The target is methylglyoxal synthase from Maridesulfovibrio salexigens.

Target sequence: MSKVKNIAVVAHDNCKKELLDFVDCNHNILSRHNLVATGTTGGLVEKMIMERVEQKADEGYEFKPVNRMKSGPLGGDQQLGAMISEGKIDVLIFFWDPMQPQPHDVDVKALLRLAVLYNIPTASNRSTAEFLISSPFFEGEFQRKETDFSSYTQRKL

Starting binder: GHHHKKKVTAYVYDNEHALEQVIEFLRRLRRRKPGVAFEVKLVMPIENYEKYRPYIEEIERLARELENR

A model of the two together, with the target as the first chain:
């Protein structure tokens, strides 16, 4: 009953190694899904997935190209936010560094706010990502409870 | 048969970056895993076929070479 999911994987520069290790350790699961990634993280993820699927090619694997978006400074976070608001992202894995002030801290918070608003399963650190990916709901059937905006959208002025 | 190797399936989407990834993947397979069973699934509107024909033809050529060795 597995459904192919759209999984966003994003990391700030100092978290990229940890994100890449997470992807590598879980490539068997992740390669069965549509990965969405931004910037240079996207290029590294696509190379890693390609190498791992190649290594297992005689086992009958699927190869899905990674959907690589612009880097954050060039609008990748806005592209991802639009996908979240349109219901096109099923899981958000976003490793970010709280110890470094960044020019994009506002963009990070905006993206995470959207994930909360639309009730997107979200991991902001390795431990949470490991819990998510080990859940039977990660590949299994899971109907996300959608936020009910009717009291807001049906409000008469 | 029972001893058949499973096929690798590559998904071909209608954007240049995705097409380039599939071409690179097949070229890697040809170099390092000759003889792997392979198939391609085109996921694109028919009207986009002409726009990407050179990429699609290269992908199909590589897939046939992999099946035949």
């Amino acid at each position: 009953m597995s459904k192919v999911k759209n999984i966003a994987v994003v990391a700030h520069d100092n978290c990229k190694k940890e994100l890449l290790d997470f992807v590598d350790c879980n490539h068997n699961i992740l390669s069965r899904h549509n990965l969405v990634a931004t910037g240079t993280t996207g290029g590294l993820v696509e190379k890693m997935i390609m190498e791992r699927v190649e290594q297992k090619a005689d086992e009958g694997y699927e190869f899905k190209p990674v959907n690589r978006m612009k880097s954050g400074p060039l609008g990748g976070d806005q592209q991802l936010g639009a996908m979240i608001s349109e219901g096109k992202i099923d899981v958000l894995i976003f490793f970010w560094d709280p110890m470094q002030p960044q020019p994009h801290d506002v963009d990070v918070k905006a993206l995470l706010r959207l994930a909360v608003l639309y009730n997107i399963p979200t991991a902001s650190n390795r431990s949470t990502a490991e819990f998510l990916i080990s859940s039977p709901f990660f590949e299994g059937e899971f109907q996300r409870k959608e936020t009910d905006f009717s009291s807001y959208t049906q409000r008469k002025l | 048969g029972h001893h058949h190797k499973k096929k690798v399936t590559a998904y071909v989407y209608d954007n240049e970056h995705a097409l380039e990834q599939v071409i690179e993947f097949l070229r890697r397979l040809r170099r390092r895993k000759p003889g792997v069973a392979f198939e391609v699934k085109l996921v694109m509107p028919i009207e986009n076929y002409e726009k990407y024909r050179p990429y699609i033809e290269e992908i199909e050529r590589l897939a046939r070479e992999l099946e035949n060795r």

Every structure and outcome here reflects a computed prediction of the interface rather than a laboratory measurement.

The first candidate carries Y13D, replacing a binder loop tyrosine that rests on target P65. When this change is introduced, the predicted complex is about as tight as before. D13 finds no lasting partner, which suggests that the ring's contact is dispensable. The starting binder remains the template, the design on which changes are made.

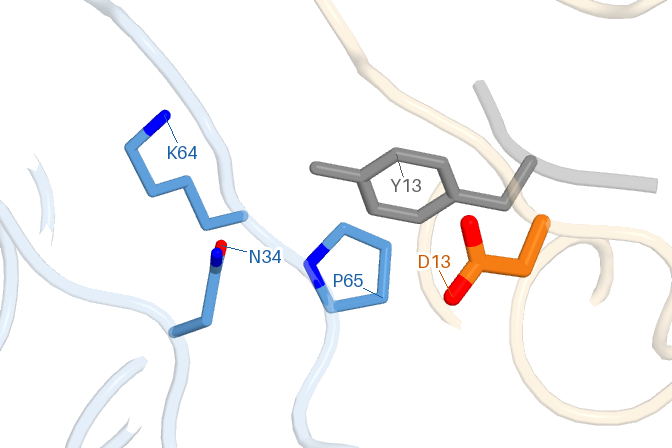
Y13D near target N34, K64 and P65, with the old side chain gray, the new one orange and target residues blue. Each close-up shows one of several predicted models, with close polar atoms joined by dashes; some don't hold up in repeat predictions, and the text doesn't count them.

The next candidate combines Q21R and K33H. In the binder's first helix, Q21 touches target E46, M50, F63 and P65 and hydrogen-bonds to the V66 backbone, while loop residue K33 bonds to the backbone of target Q55. The effect on predicted binding is probably a reduction. R21 forms a salt bridge with target E46 but leaves the nonpolar residues and approaches the like-charged R68; H33 shifts to target E54 and A57. Either change could be responsible, and neither is kept.

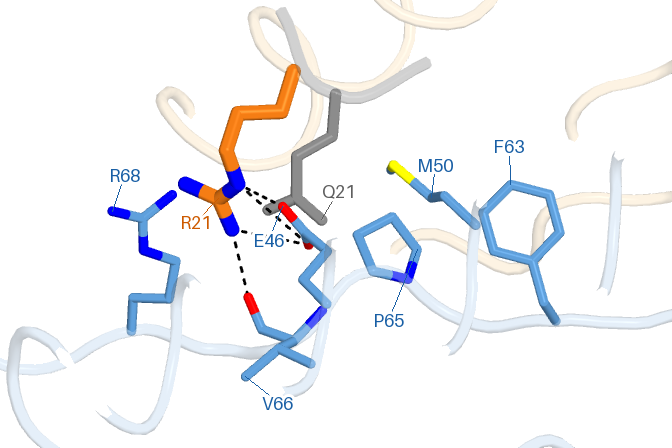
Q21R among target E46, M50, F63, P65, V66 and R68.

T9Y alters the binder's first strand, where the T9 backbone pairs with target Y61 and F63. If we introduce it, we see tighter predicted binding. Y9 preserves the pairing and also lies against target E62, so the larger side chain plausibly buries more surface between the strands. This candidate becomes the template.

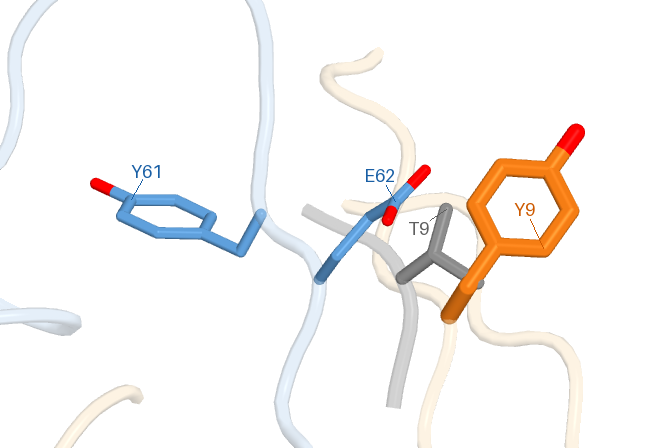
T9Y beside target Y61 and E62.

Y9I exchanges that ring on target E62 for a branched aliphatic group. With isoleucine in place, the modelled complex is essentially no different in strength. I9 keeps the backbone bonds but loses the E62 contact, so neither that contact nor the ring appears essential. The template retains Y9.

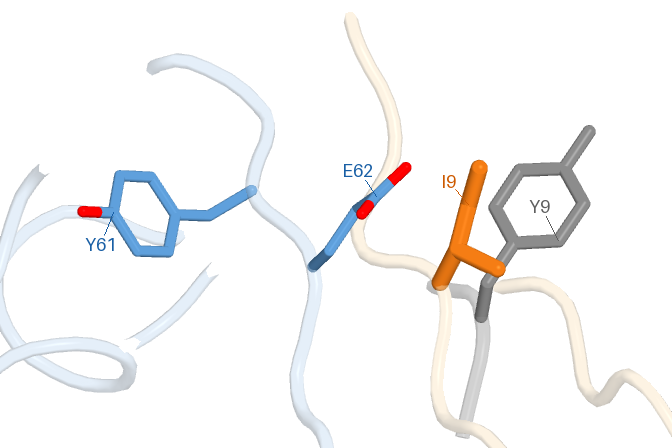
Y9I beside target Y61 and E62.

Y9I is next paired with V22A, which trims a binder helix residue touching target F63 and P65. Judged against the template, the computed effect is neutral. The binder nevertheless sits differently: I9 gives up its strand pairing to lie on target F63 and P65, and A22 reaches only P65. Similar outcomes can thus hide different geometries. The template stands.

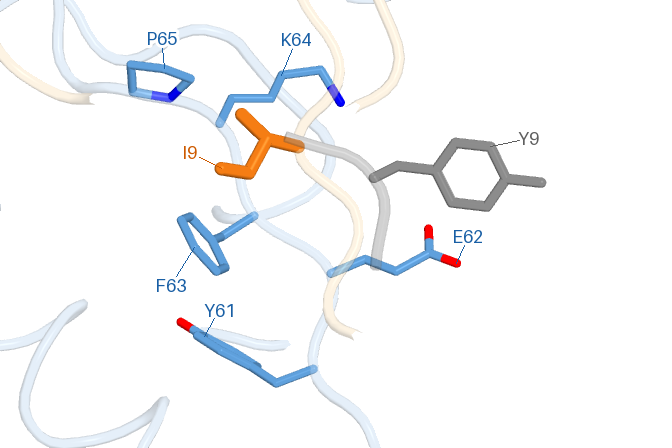
Y9I with target Y61 through P65.

Another candidate joins Y9I to A37G, at a binder loop position with no stable target contact. Here we see slightly tighter predicted binding. I9 holds both the strand pairing and target E62, and binder V8 settles against target V53, A57 and F63. Since Y9I alone is neutral, glycine may help by letting the loop adjust, although G37 itself has no steady partner. Both changes enter the template.

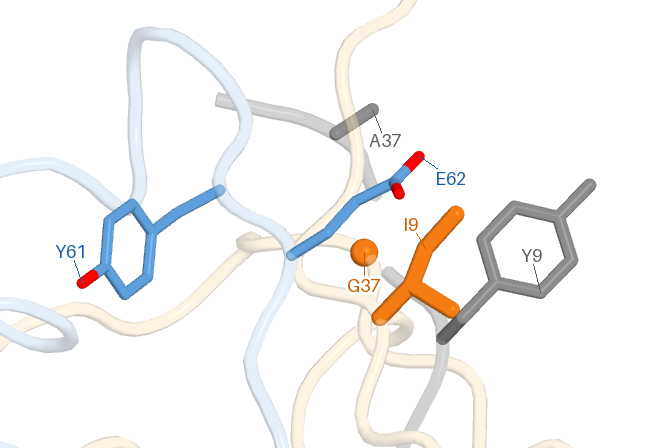
Y9I and A37G, with target Y61 and E62.

K33H replaces a lysine that now leans on target E54 and forms a salt bridge with D58. When it is introduced, the predicted complex is far weaker. H33 touches and hydrogen-bonds to target E54, but the bridge is gone, probably because histidine is shorter and mostly uncharged. K33 stays.

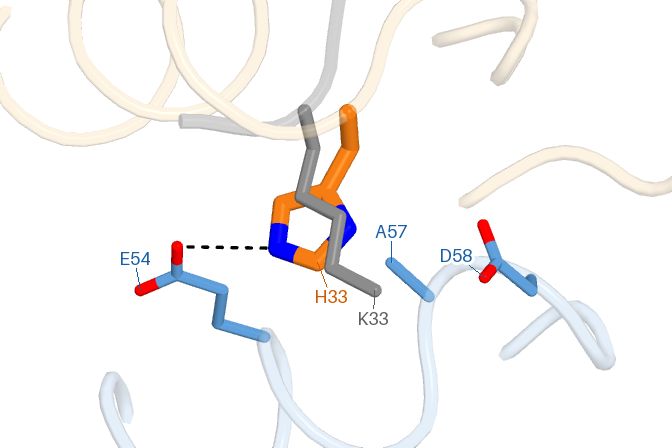
K33H near target E54, A57 and D58.

I9T restores the original threonine where isoleucine covers target E62. The effect on modelled binding is a reduction. T9 keeps the backbone bonds without touching E62, and binder V8 loses target V53 and F63. A smaller, more polar side chain seems to support this strand less well, and I9 is retained.

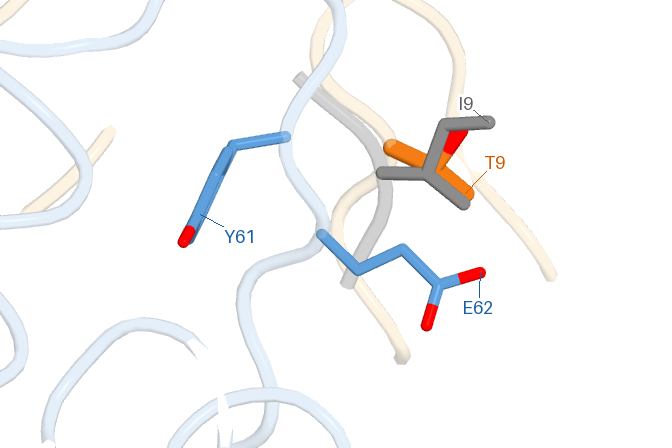
I9T beside target Y61 and E62.

Y11H changes a binder strand residue that touches target E62 and K64, hydrogen-bonds to E62 and pairs with the F63 backbone. If we make this change, predicted binding holds steady. H11 loses the packing but preserves the hydrogen bonds, which may be enough here. The template is unchanged.

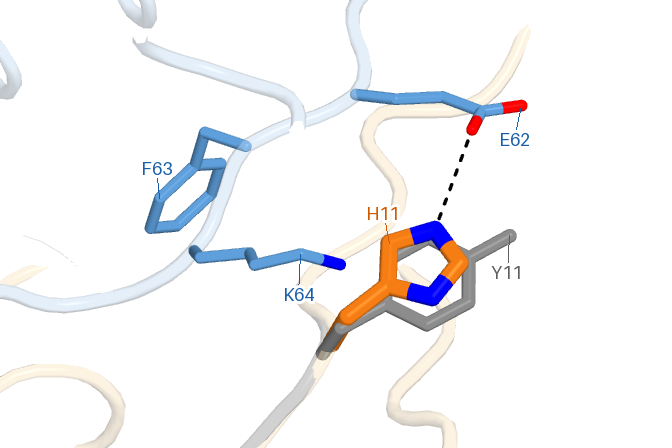
Y11H beside target E62, F63 and K64.

K33Y puts an aromatic ring in place of the lysine that meets target E54 and D58. The resulting complex is predicted to be far weaker. No reliable binding arrangement emerges, so new contacts cannot be assigned, though loss of the positive charge is a reasonable suspect. The lysine is kept.

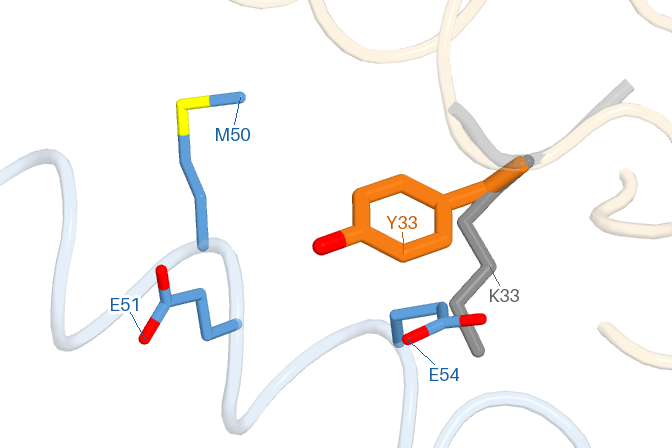
K33Y, with the old binder overlaid on the new pose, near target M50, E51 and E54.

F25V shrinks a binder helix residue lying against target I49, M50, V53 and F63. Its effect on predicted binding is an improvement. V25 retains all of these except I49. The contacts alone do not explain the gain; perhaps the smaller group lets the helix sit more comfortably. V25 is carried forward.

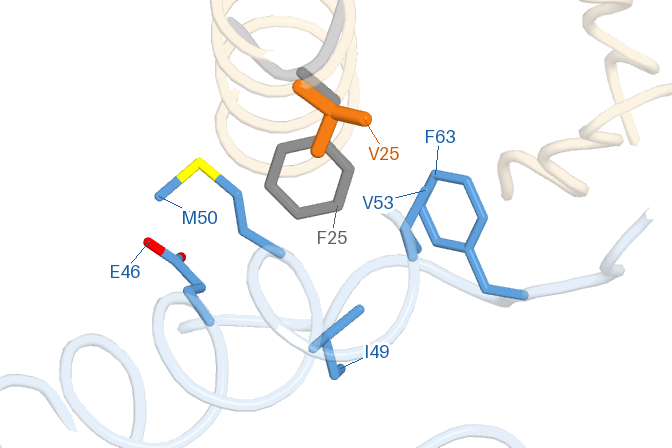
F25V among target E46, I49, M50, V53 and F63.

V25F is then combined with R64E. Binder V25 touches target M50, V53 and F63, whereas R64, in the binder's second helix, has no regular target partner. With both changes, we see much looser computed binding. F25 adds target E54 and E64 remains unengaged, while binder K7 loses its pairing with target Y61 and binder V8 loses target V53 and F63. The ring may displace the strand, but the charge reversal could also contribute. Neither is adopted.

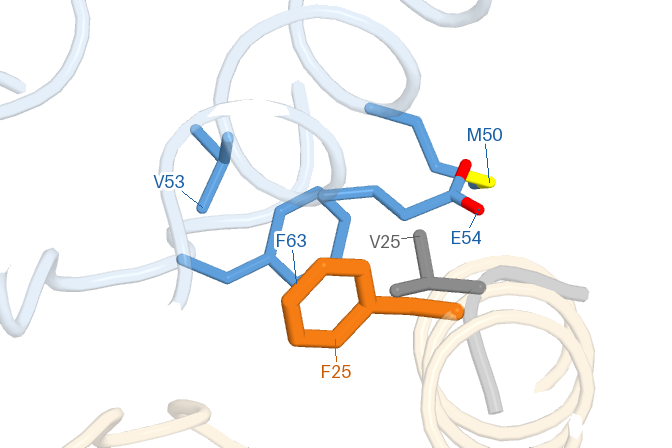
V25F among target M50, V53, E54 and F63.

A10T enlarges a binder strand alanine that rests on target F63. When it is introduced, the modelled complex is far weaker. T10 still touches F63 and even hydrogen-bonds to its backbone, but binder I9 and V12 lose target E62 and P65, respectively. A branched, polar group probably fits this site poorly, and A10 stays.

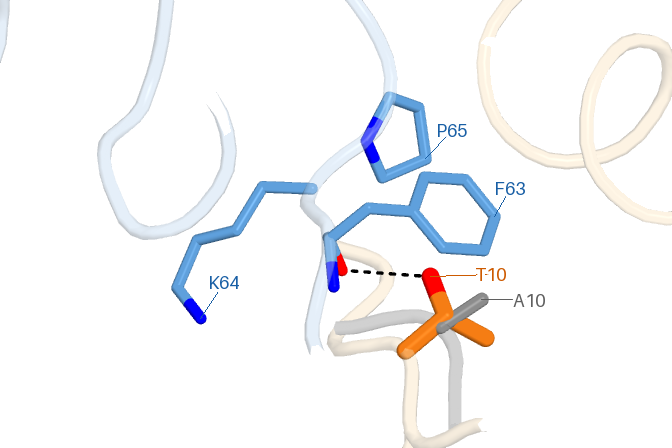
A10T beside target F63, K64 and P65.

A18M and V25F enlarge two binder helix residues, A18 on target P65 and V25 on target M50, V53 and F63. Their joint effect is a reduction in predicted binding. M18 extends to target V66 and N67, and F25 to target E54, yet binder K7 and V8 lose the same contacts as in the previous F25 candidate. This points toward the ring, leaving methionine's role unresolved. The template stands.

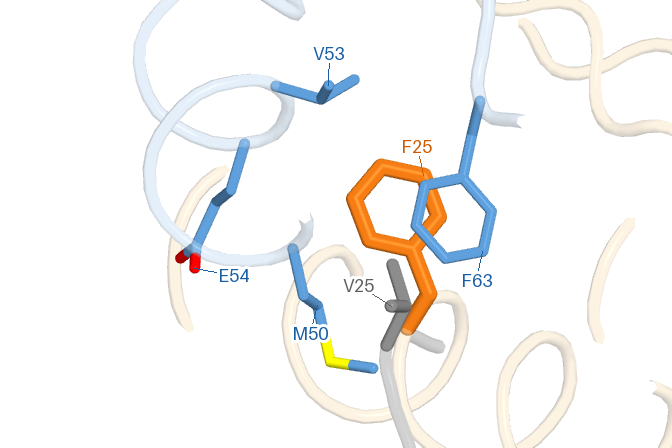
V25F with target M50, V53, E54 and F63.

K33H is now tried on the V25 template, where the lysine still contacts target E54 and bridges to D58. If we introduce it, we see looser predicted binding. H33 touches target A57 and hydrogen-bonds to D58 and the E54 backbone, but these interactions apparently cannot replace the charge pair. K33 remains.

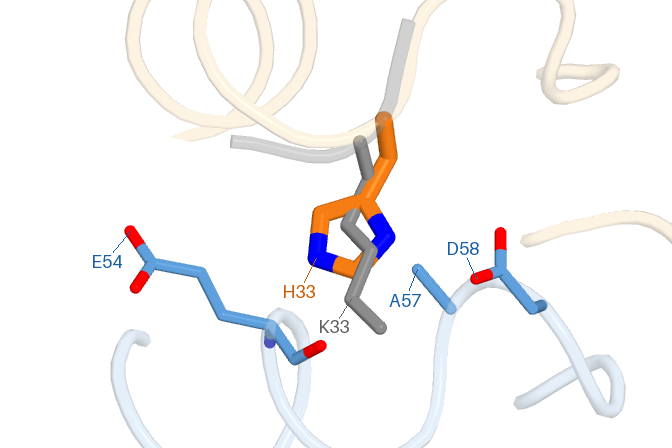
K33H beside target E54, A57 and D58.

I9A cuts the side chain lying on target E62 down to a methyl group. With this change, the computed complex is weaker. A9 maintains the backbone pairing but no longer reaches E62. As with threonine, too little nonpolar surface is the likely cause, and I9 is kept.

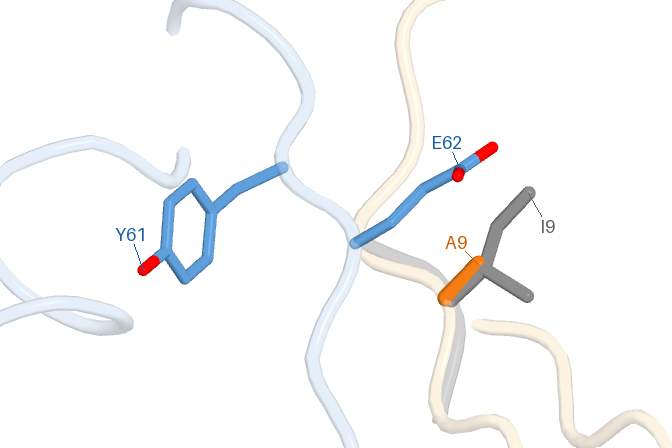
I9A beside target Y61 and E62.

I9V and Y11R alter two binder strand residues that both rest on target E62. Their effect on predicted binding is neutral. V9 keeps that contact, and the backbone pairing survives at both positions. R11 forms a salt bridge with target E62 but also lies against the positive K64, so attraction and repulsion may cancel. The template is retained.

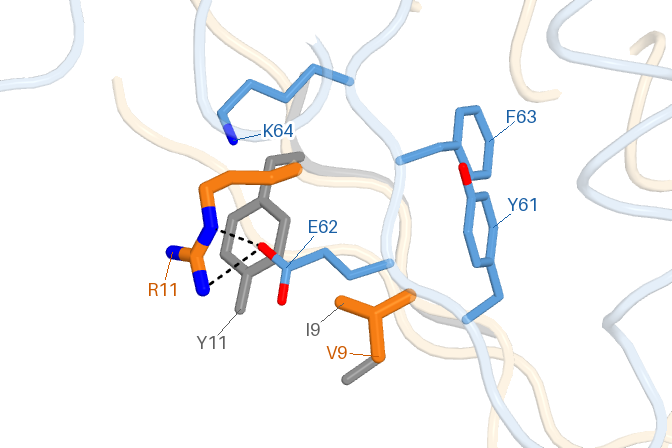
Y11R and I9V beside target Y61, E62, F63 and K64.

The best design overall carries T9I, F25V and A37G. It is predicted to bind far better than the starting binder, with moderate confidence in the modelled interface.

Final binder: GHHHKKKVIAYVYDNEHALEQVIEVLRRLRRRKPGVGFEVKLVMPIENYEKYRPYIEEIERLARELENR

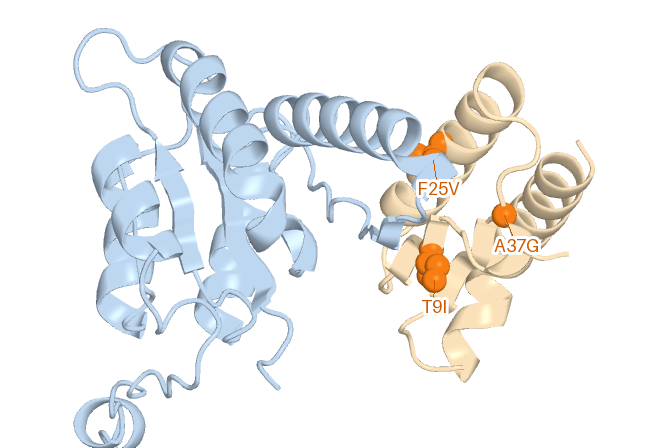
The final complex, with the target pale blue, the binder pale orange and side chains that differ from the start as orange spheres.

For this target, the predictions favor a binder whose backbone at positions 7, 9 and 11 pairs with target Y61 and F63. Position 9 does best with a substantial, largely nonpolar side chain such as isoleucine or tyrosine, rather than alanine or threonine. Position 10 prefers alanine to threonine against target F63, whereas positions 11 and 13 tolerate the replacements tried.

Alongside the strand, the binder's first helix covers target M50, V53 and F63, where a compact valine at position 25 is favored over phenylalanine. Polar contacts border this patch: binder Q21 bonds to target E46 and V66, and binder R28 and R32 bridge to target E54. In the following loop, the predictions favor lysine at position 33, facing target D58, over histidine or tyrosine, and glycine at 37 may help slightly. They disfavor added bulk that gains local contacts while loosening those of the paired strand.